Designing a minibinder for Enhancer of rudimentary homolog

How do you cover a protein's greasy side chains without stranding the polar groups between them? Burying hydrocarbon is generally favorable, but an amide or a charge taken out of water needs a new partner. The site on Enhancer of rudimentary homolog from Cyanidiaceae mixes both kinds of chemistry across strands and helices. All structures and changes in binding described here are predictions, not measurements.

Target sequence: MTHTVLLLQTGASKNTRTYFDYESTPEMVEGVCRLYEQGVRLAQPGQTHIEYDVADLYRFVDQLPDCGVLTYDTEARMYRPHNKQWLKEQCYRHLKAKAK

Starting binder, 70 residues: SKKYYVVINGHRKPFDTKEDRESFKRAVIAVWGDEVDEDAEQPEPSEAVIMRRVLYYLLKIFKKILGLNN

Folding the sequences together gives this model.
């Protein structure tokens, strides 16, 4: 398991930056899915069924003013930074595995 | 025991060692291009409050993604 931190900037201002901690990278992707689902429910109150695919997550990630991921390398005892493309690859792998 | 902190818009992240806090700060700079603050211990907002703030700021993005213009 790799401690994973999601970094988000949700608006143009640095005052919109936040982070989320997860115990693993798959759990971080589940967190991204939950953010997407909760955002859809907020924008469309009363929707009880939400269907989406990886392309929807890509559009969400691409609309973020900034984002990235940190993973903790226990052997090196350091955080490693990853960019948006890496995040998208993790989303793809996770959703593809769940579609089986 | 002593904790070391980074603060991102009132959201405080604790570290057990100074080395881990410094590594986190360097990695954040690689992502955002800016330094983050260190702070004394403060009350931490609940996870529900943090999530509500995130979704509030993302509402415009979700309306755009969904094709809503209100």
């Amino acid at each position: 398991m790799t401690h994973t931190v999601l970094l988000l900037q949700t608006g143009a201002s640095k005052n919109t930056r936040t982070y989320f901690d997860y115990e693993s990278t798959p759990e971080m992707v589940e967190g991204v899915c939950r953010l997407y689902e909760q955002g859809v429910r907020l924008a469309q109150p009363g929707q009880t069924h939400i269907e989406y695919d990886v392309a929807d997550l890509y559009r969400f990630v691409d609309q973020l003013p900034d984002c990235g991921v940190l993973t903790y390398d226990t052997e090196a005892r350091m955080y490693r930074p990853h960019n948006k493309q890496w995040l998208k690859e993790q989303c793809y792998r996770h959703l593809k595995a769940k579609a089986k | 025991s002593k904790k070391y902190y980074v603060v991102i818009n009132g959201h405080r992240k604790p570290f057990d060692t100074k080395e881990d806090r410094e590594s986190f700060k360097r990695a954040v700079i690689a992502v955002w291009g800016d330094e983050v603050d260190e702070d004394a211990e403060q009350p931490e907002p609940s996870e529900a409050v943090i999530m509500r703030r995130v979704l509030y700021y993302l509402l415009k993005i979700f309306k755009k993604i969904l094709g809503l213009n209100n």

Each round makes replacements in the binder and compares the result with the working design, the best so far, which at first is the starting binder.

Q: I'm tempted to drop S23H/A27M, the round 1 variant. Would that mean missing a better predicted binder?

A: No, drop it; predicted binding declines. Both helix 1 positions keep their contacts around target M78, Y79, L70 and P81, and H23 adds packing against Y79. However, binder F15 loses target Y79 and binder D20 loses target Y72. The larger side chains may displace their neighbors, though neither can be blamed alone.

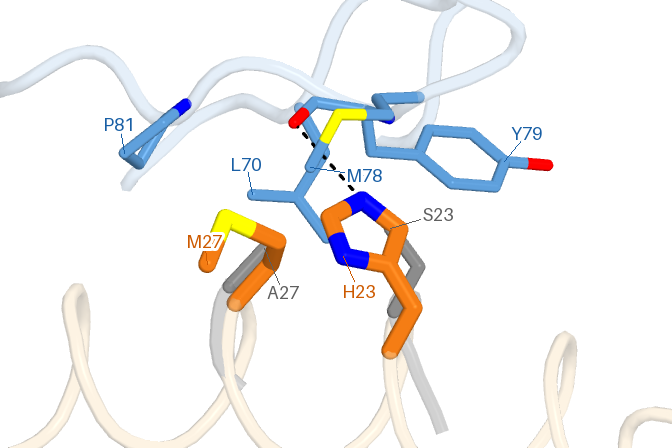
S23H/A27M beside target L70, M78, Y79 and P81, with old side chains gray, new ones orange and target residues blue. In every panel, a dashed line is a polar contact in that particular model; the discussion ignores those that don't recur across predictions.

Q: In round 2, is V31A/Y57L predicted to retain, exceed or fall short of the working design's binding?

A: It falls short in the prediction. V31 in helix 1 rests against target L7, which alanine scarcely reaches. In helix 2, L57 keeps tyrosine's contact with target T16 and adds T10. Lost hydrophobic cover over L7 is a plausible cause, but this pair cannot establish it.

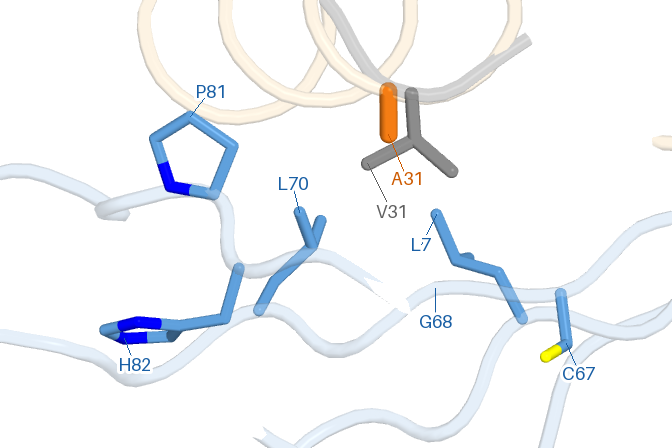
V31A with target L7, G68, L70 and P81.

Q: With A27V/F62Y in round 3, does the modelled binder become less sticky toward the target?

A: No, it is about equally sticky in the model. V27 touches target L70, Y79 and P81, as alanine does. Y62 in helix 2 keeps the ring against target Y36, G39 and F60 and adds a hydrogen bond to the L35 backbone. That bond may only repay the cost of taking a hydroxyl out of water.

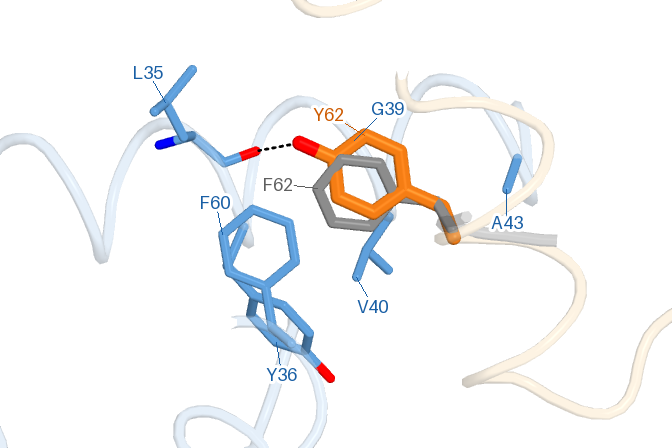
F62Y among target L35, Y36, G39 and F60.

Q: Would discarding K13M, from round 4, mean missing a better predicted binder?

A: No, it is expected to bind about the same. K13 in strand 2 has a salt bridge to target D21 and a backbone hydrogen bond to Y19. Methionine loses both but packs against target H3, V5, Y19 and D21, apparently an even exchange.

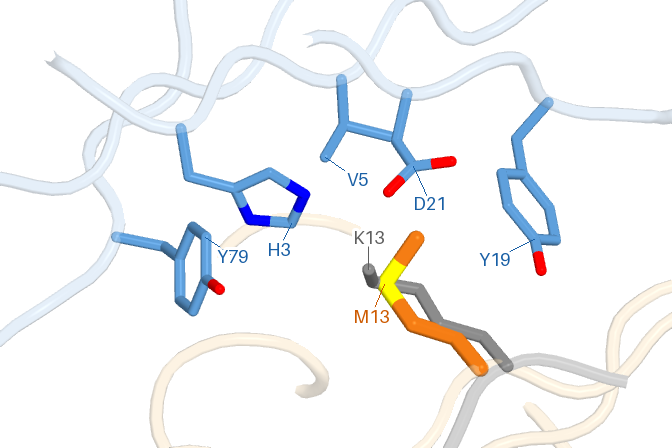
K13M near target H3, V5, Y19 and D21.

Q: Does round 5's F15Y/F62Y retain, exceed or fall short of the working design's predicted binding?

A: It retains it. Y15 in strand 2 keeps phenylalanine's packing on target Y79 and adds a hydrogen bond to it, while Y62 again bonds to the target's L35 backbone. Extra hydrogen bonds need not improve a design.

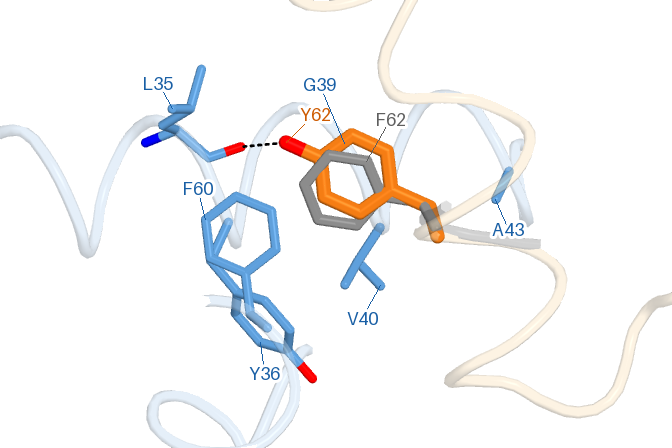
F62Y with target L35, Y36, G39 and F60.

Q: Is Y57F, in round 6, expected to make the binder less sticky?

A: No, predicted stickiness is similar. Without its hydroxyl, the ring still meets target T16 and also reaches T10 and G11, while binder N9 and K13 lose hydrogen bonds to the target. The hydroxyl appears dispensable.

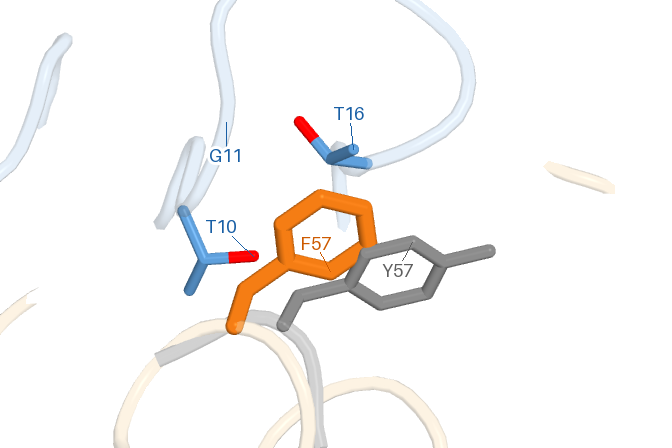
Y57F beside target T10, G11 and T16.

Q: Suppose I set aside F24W/I61L from round 7. Am I missing a better predicted binder?

A: No, computed binding is about level. W24 in helix 1 keeps phenylalanine's contacts with target L70 and Y79 but loses V5. L61 in helix 2 adds target F60 and L64 to isoleucine's contact with Q63. The gains and losses may cancel.

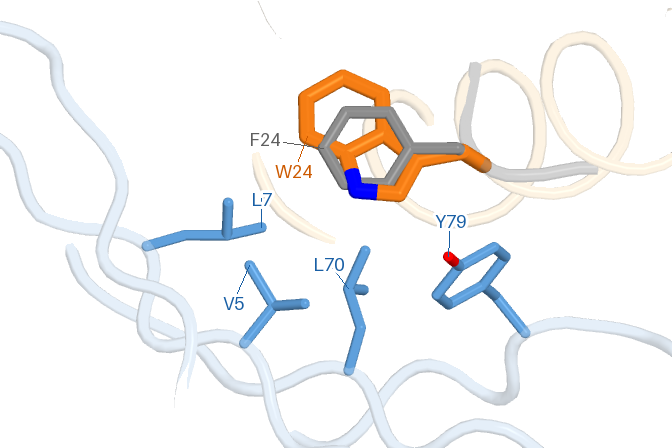
F24W near target V5, L7, L70 and Y79.

Q: For V28Y/D34W in round 8, is predicted binding retained, raised or reduced?

A: It is reduced. Y28 in helix 1 packs against target L7, which valine only grazes. In the following loop, D34 forms salt bridges with target K14 and R17, whereas tryptophan finds no lasting contact. Losing the charge pairing is a likely cost, although crowding by the tyrosine cannot be excluded.

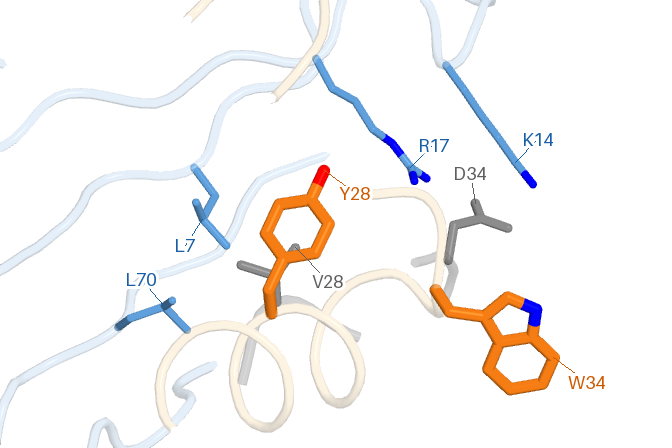
V28Y/D34W with target L7, K14, R17 and L70.

Q: Does round 9's I50F leave the modelled binder less sticky?

A: No, it is about as sticky in the model. This helix 2 position trades isoleucine's contact with target F20 for a ring against T18. Small shifts follow elsewhere, suggesting that the position does not depend on one precise fit.

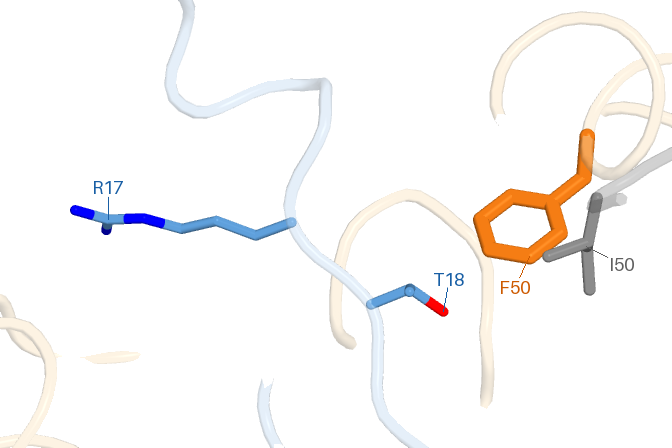
I50F near target R17 and T18, with the old binder superimposed on the new pose.

Q: If I leave out F15G, from round 10, do I miss a better predicted binder?

A: No, leave it out; predicted binding declines sharply. Glycine loses the ring's contact with target Y79. Binder I8 also loses target R17 and Y19, and binder H11 reaches target E23. Removing the ring and making the strand more flexible probably unsettles this whole region.

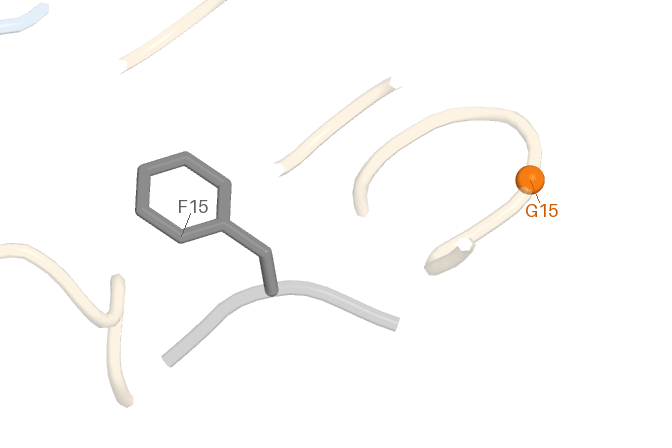
F15G, with the old binder superimposed on the new pose and no target residue near enough to draw.

Q: In round 11, does W32F match, exceed or fall short of the working design's predicted binding?

A: It matches it. F32 in helix 1 keeps tryptophan's contacts with target L7, R17 and D66 and adds L8, while binder N9 and K13 each lose a hydrogen bond. The smaller ring seems sufficient here.

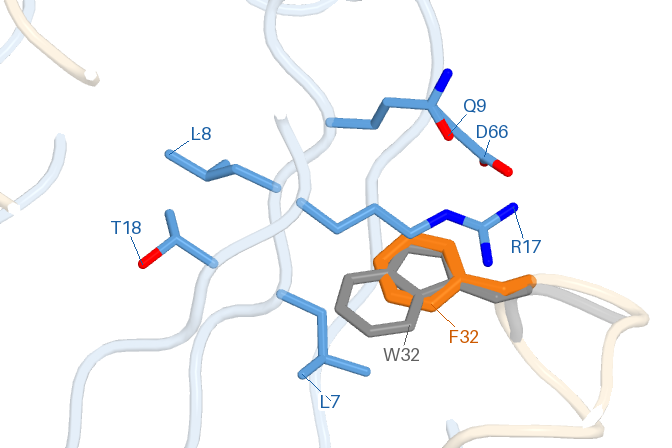
W32F among target L7, L8, R17 and D66.

Q: With L68I in round 12, is the binder predicted to become less sticky?

A: No, it is expected to be about as sticky. At the end of helix 2, both isomers touch target A43 and Q44, so the branching seems to matter little.

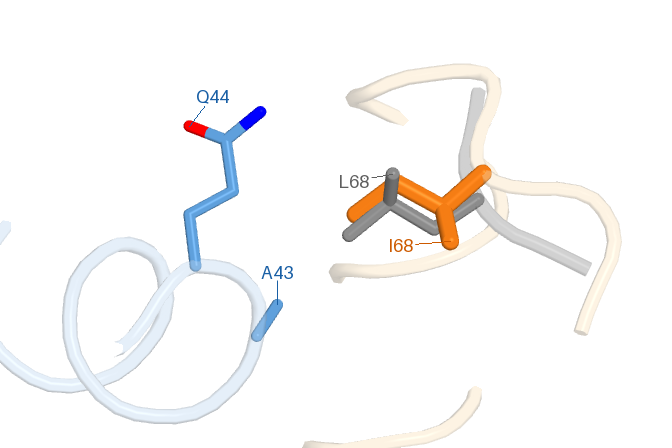
L68I beside target A43 and Q44.

Q: I'm tempted to drop Y57L, round 13's variant. Would I miss a better predicted binder?

A: No, predicted binding is about the same. Leucine touches target T16 as tyrosine does, so an aromatic ring seems optional. Since Y57L is harmless alone, V31A becomes the likelier cause of the decline in round 2.

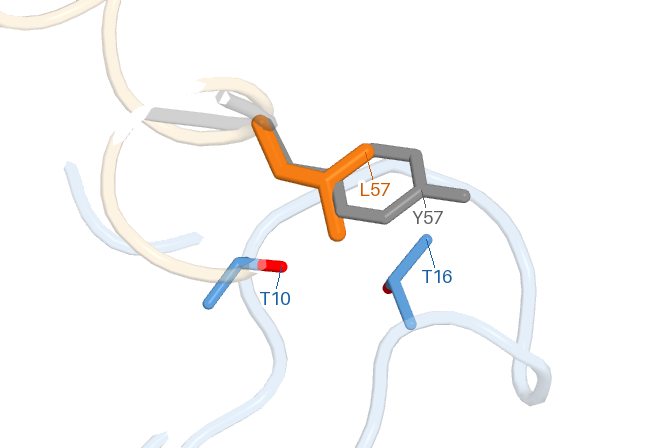
Y57L near target T10 and T16.

Q: Is round 14's K13H/L58A predicted to retain, exceed or fall short of the working design's binding?

A: It falls far short in the prediction. H13 still contacts target Y19 and D21 but lacks lysine's salt bridge. In helix 2, A58 keeps target F60 and exchanges T10 for L35, while binder F62 loses F60. K13M gives up the salt bridge harmlessly, so a gap left by leucine is a reasonable suspect, but histidine may also fit poorly.

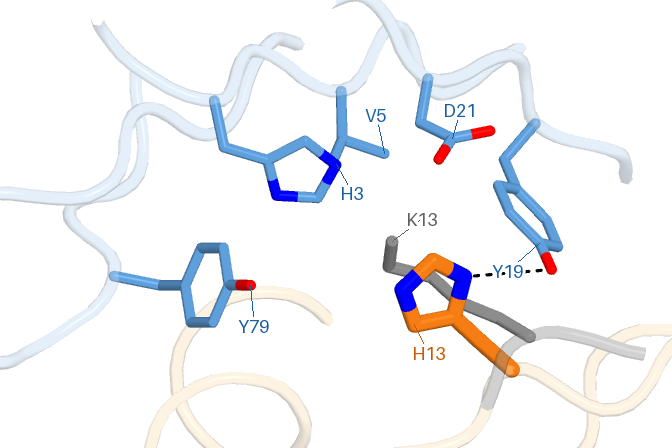
K13H with target H3, V5, Y19 and D21.

Q: Does H11Q, in round 15, make the modelled binder less sticky?

A: No, it is predicted to become stickier. In strand 2, histidine packs against target Y19 and hydrogen-bonds to it. Glutamine keeps the packing and bonds to both target T18 and the Y19 backbone. Its flexible amide, both donor and acceptor, probably suits this strand edge better. The H11Q variant becomes the working design.

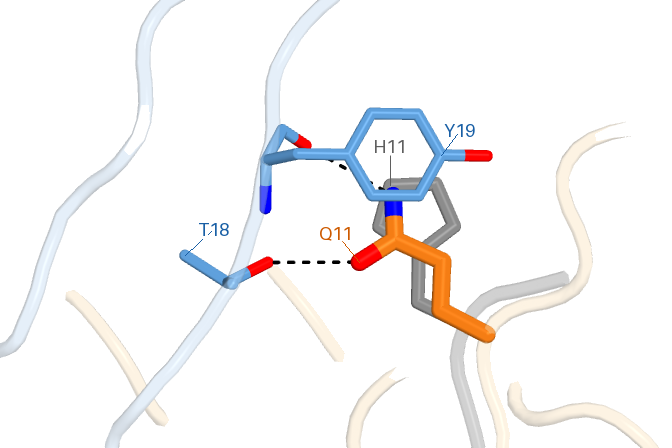
H11Q beside target T18 and Y19.

Q: Round 16 adds K13L/F15Y. Would passing over it mean missing a better predicted binder?

A: No, pass over it; predicted binding drops steeply. L13 touches only target Y19, losing lysine's backbone hydrogen bond and D21 salt bridge without gaining methionine's reach to H3 and V5. Y15 bonds to target Y79 as in round 5, where it is tolerated. That points toward leucine, though neither replacement is tested alone.

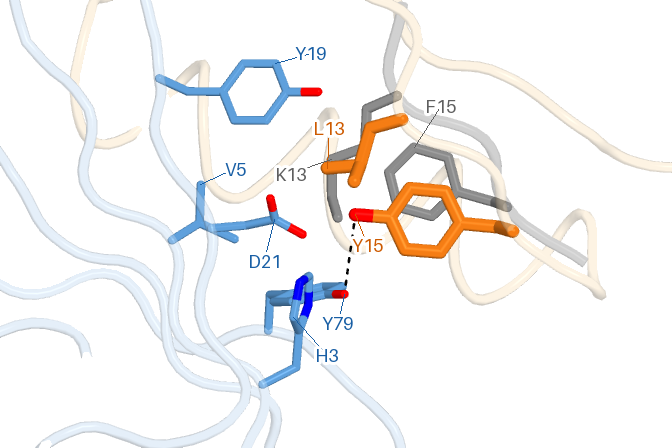
K13L/F15Y near target V5, Y19, D21 and Y79.

Q: In round 17, does K13M/W32F retain, exceed or fall short of the working design's predicted binding?

A: It exceeds it. M13 exchanges lysine's polar bonds for packing across target H3, V5, Y19 and D21, and F32 adds target L8 to tryptophan's contacts. Each is neutral alone in the starting binder, so small packing gains may add up, or may depend on Q11. Both join H11Q in the working design.

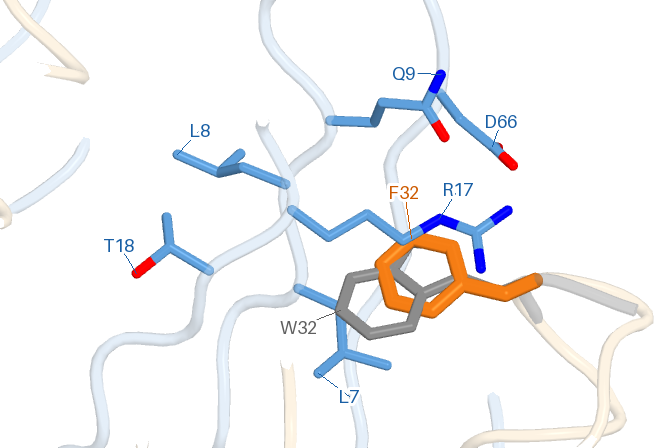
W32F with target L7, L8, R17 and D66.

Q: With E38D/E41D in round 18, is the binder expected to become less sticky?

A: No, predicted stickiness is much the same. Both loop residues keep their negative charge, and neither holds a contact with the target before or after shortening.

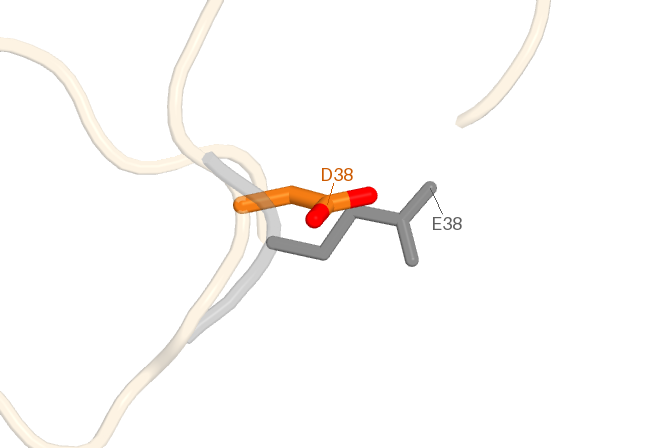
E38D, with no target residue close enough to show.

Q: If I drop E38D, tried alone in round 19, am I missing a better predicted binder?

A: No, it is expected to bind about the same. Neither glutamate nor aspartate engages the target. Binder I8 loses target T18, as in round 18, with no evident cost.

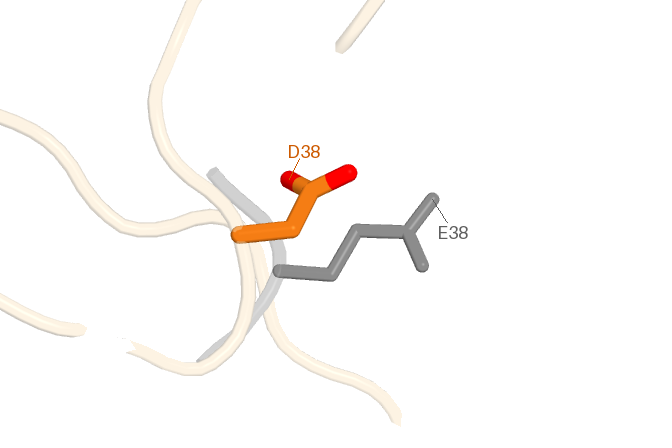
E38D, with no target residue within drawing range.

The best design is the round 17 variant, carrying H11Q/K13M/W32F. It has a confidently modelled interface and is predicted to bind better than the starting binder.

Final sequence: SKKYYVVINGQRMPFDTKEDRESFKRAVIAVFGDEVDEDAEQPEPSEAVIMRRVLYYLLKIFKKILGLNN

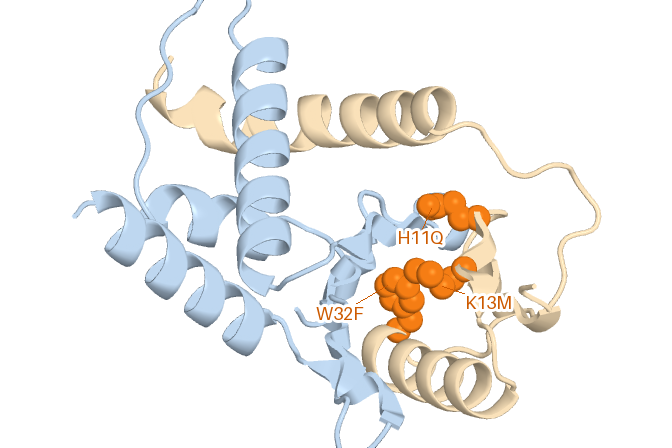
The final complex, with the target pale blue, the binder pale orange and the side chains that differ from the start as orange spheres.

What does this target want? Along its R17 to D21 strand, the predictions favor backbone pairing from binder N9 and R12, glutamine at binder position 11 and an aromatic ring at 15 against target Y79. At binder position 13 they favor lysine or methionine, both long and unbranched, with methionine doing best alongside Q11 and F32.

Over target L7, L70, Y79 and P81, they favor a nonpolar helix 1 face, with rings at 24 and 32, a small residue at 27 and valine at 31, followed by D34 facing target K14 and R17. Against the target's helices, they favor keeping binder L58 and a ring at 62 near target F60. Binder positions 38, 41, 50, 57 and 68 tolerate the replacements tried.

The clearest thing to avoid is glycine at binder position 15. On the less certain evidence of paired replacements, the predictions also argue against shrinking 31 or 58, putting leucine or histidine at 13, enlarging 23 and 27 together, and trading the charge at 34 for bulk.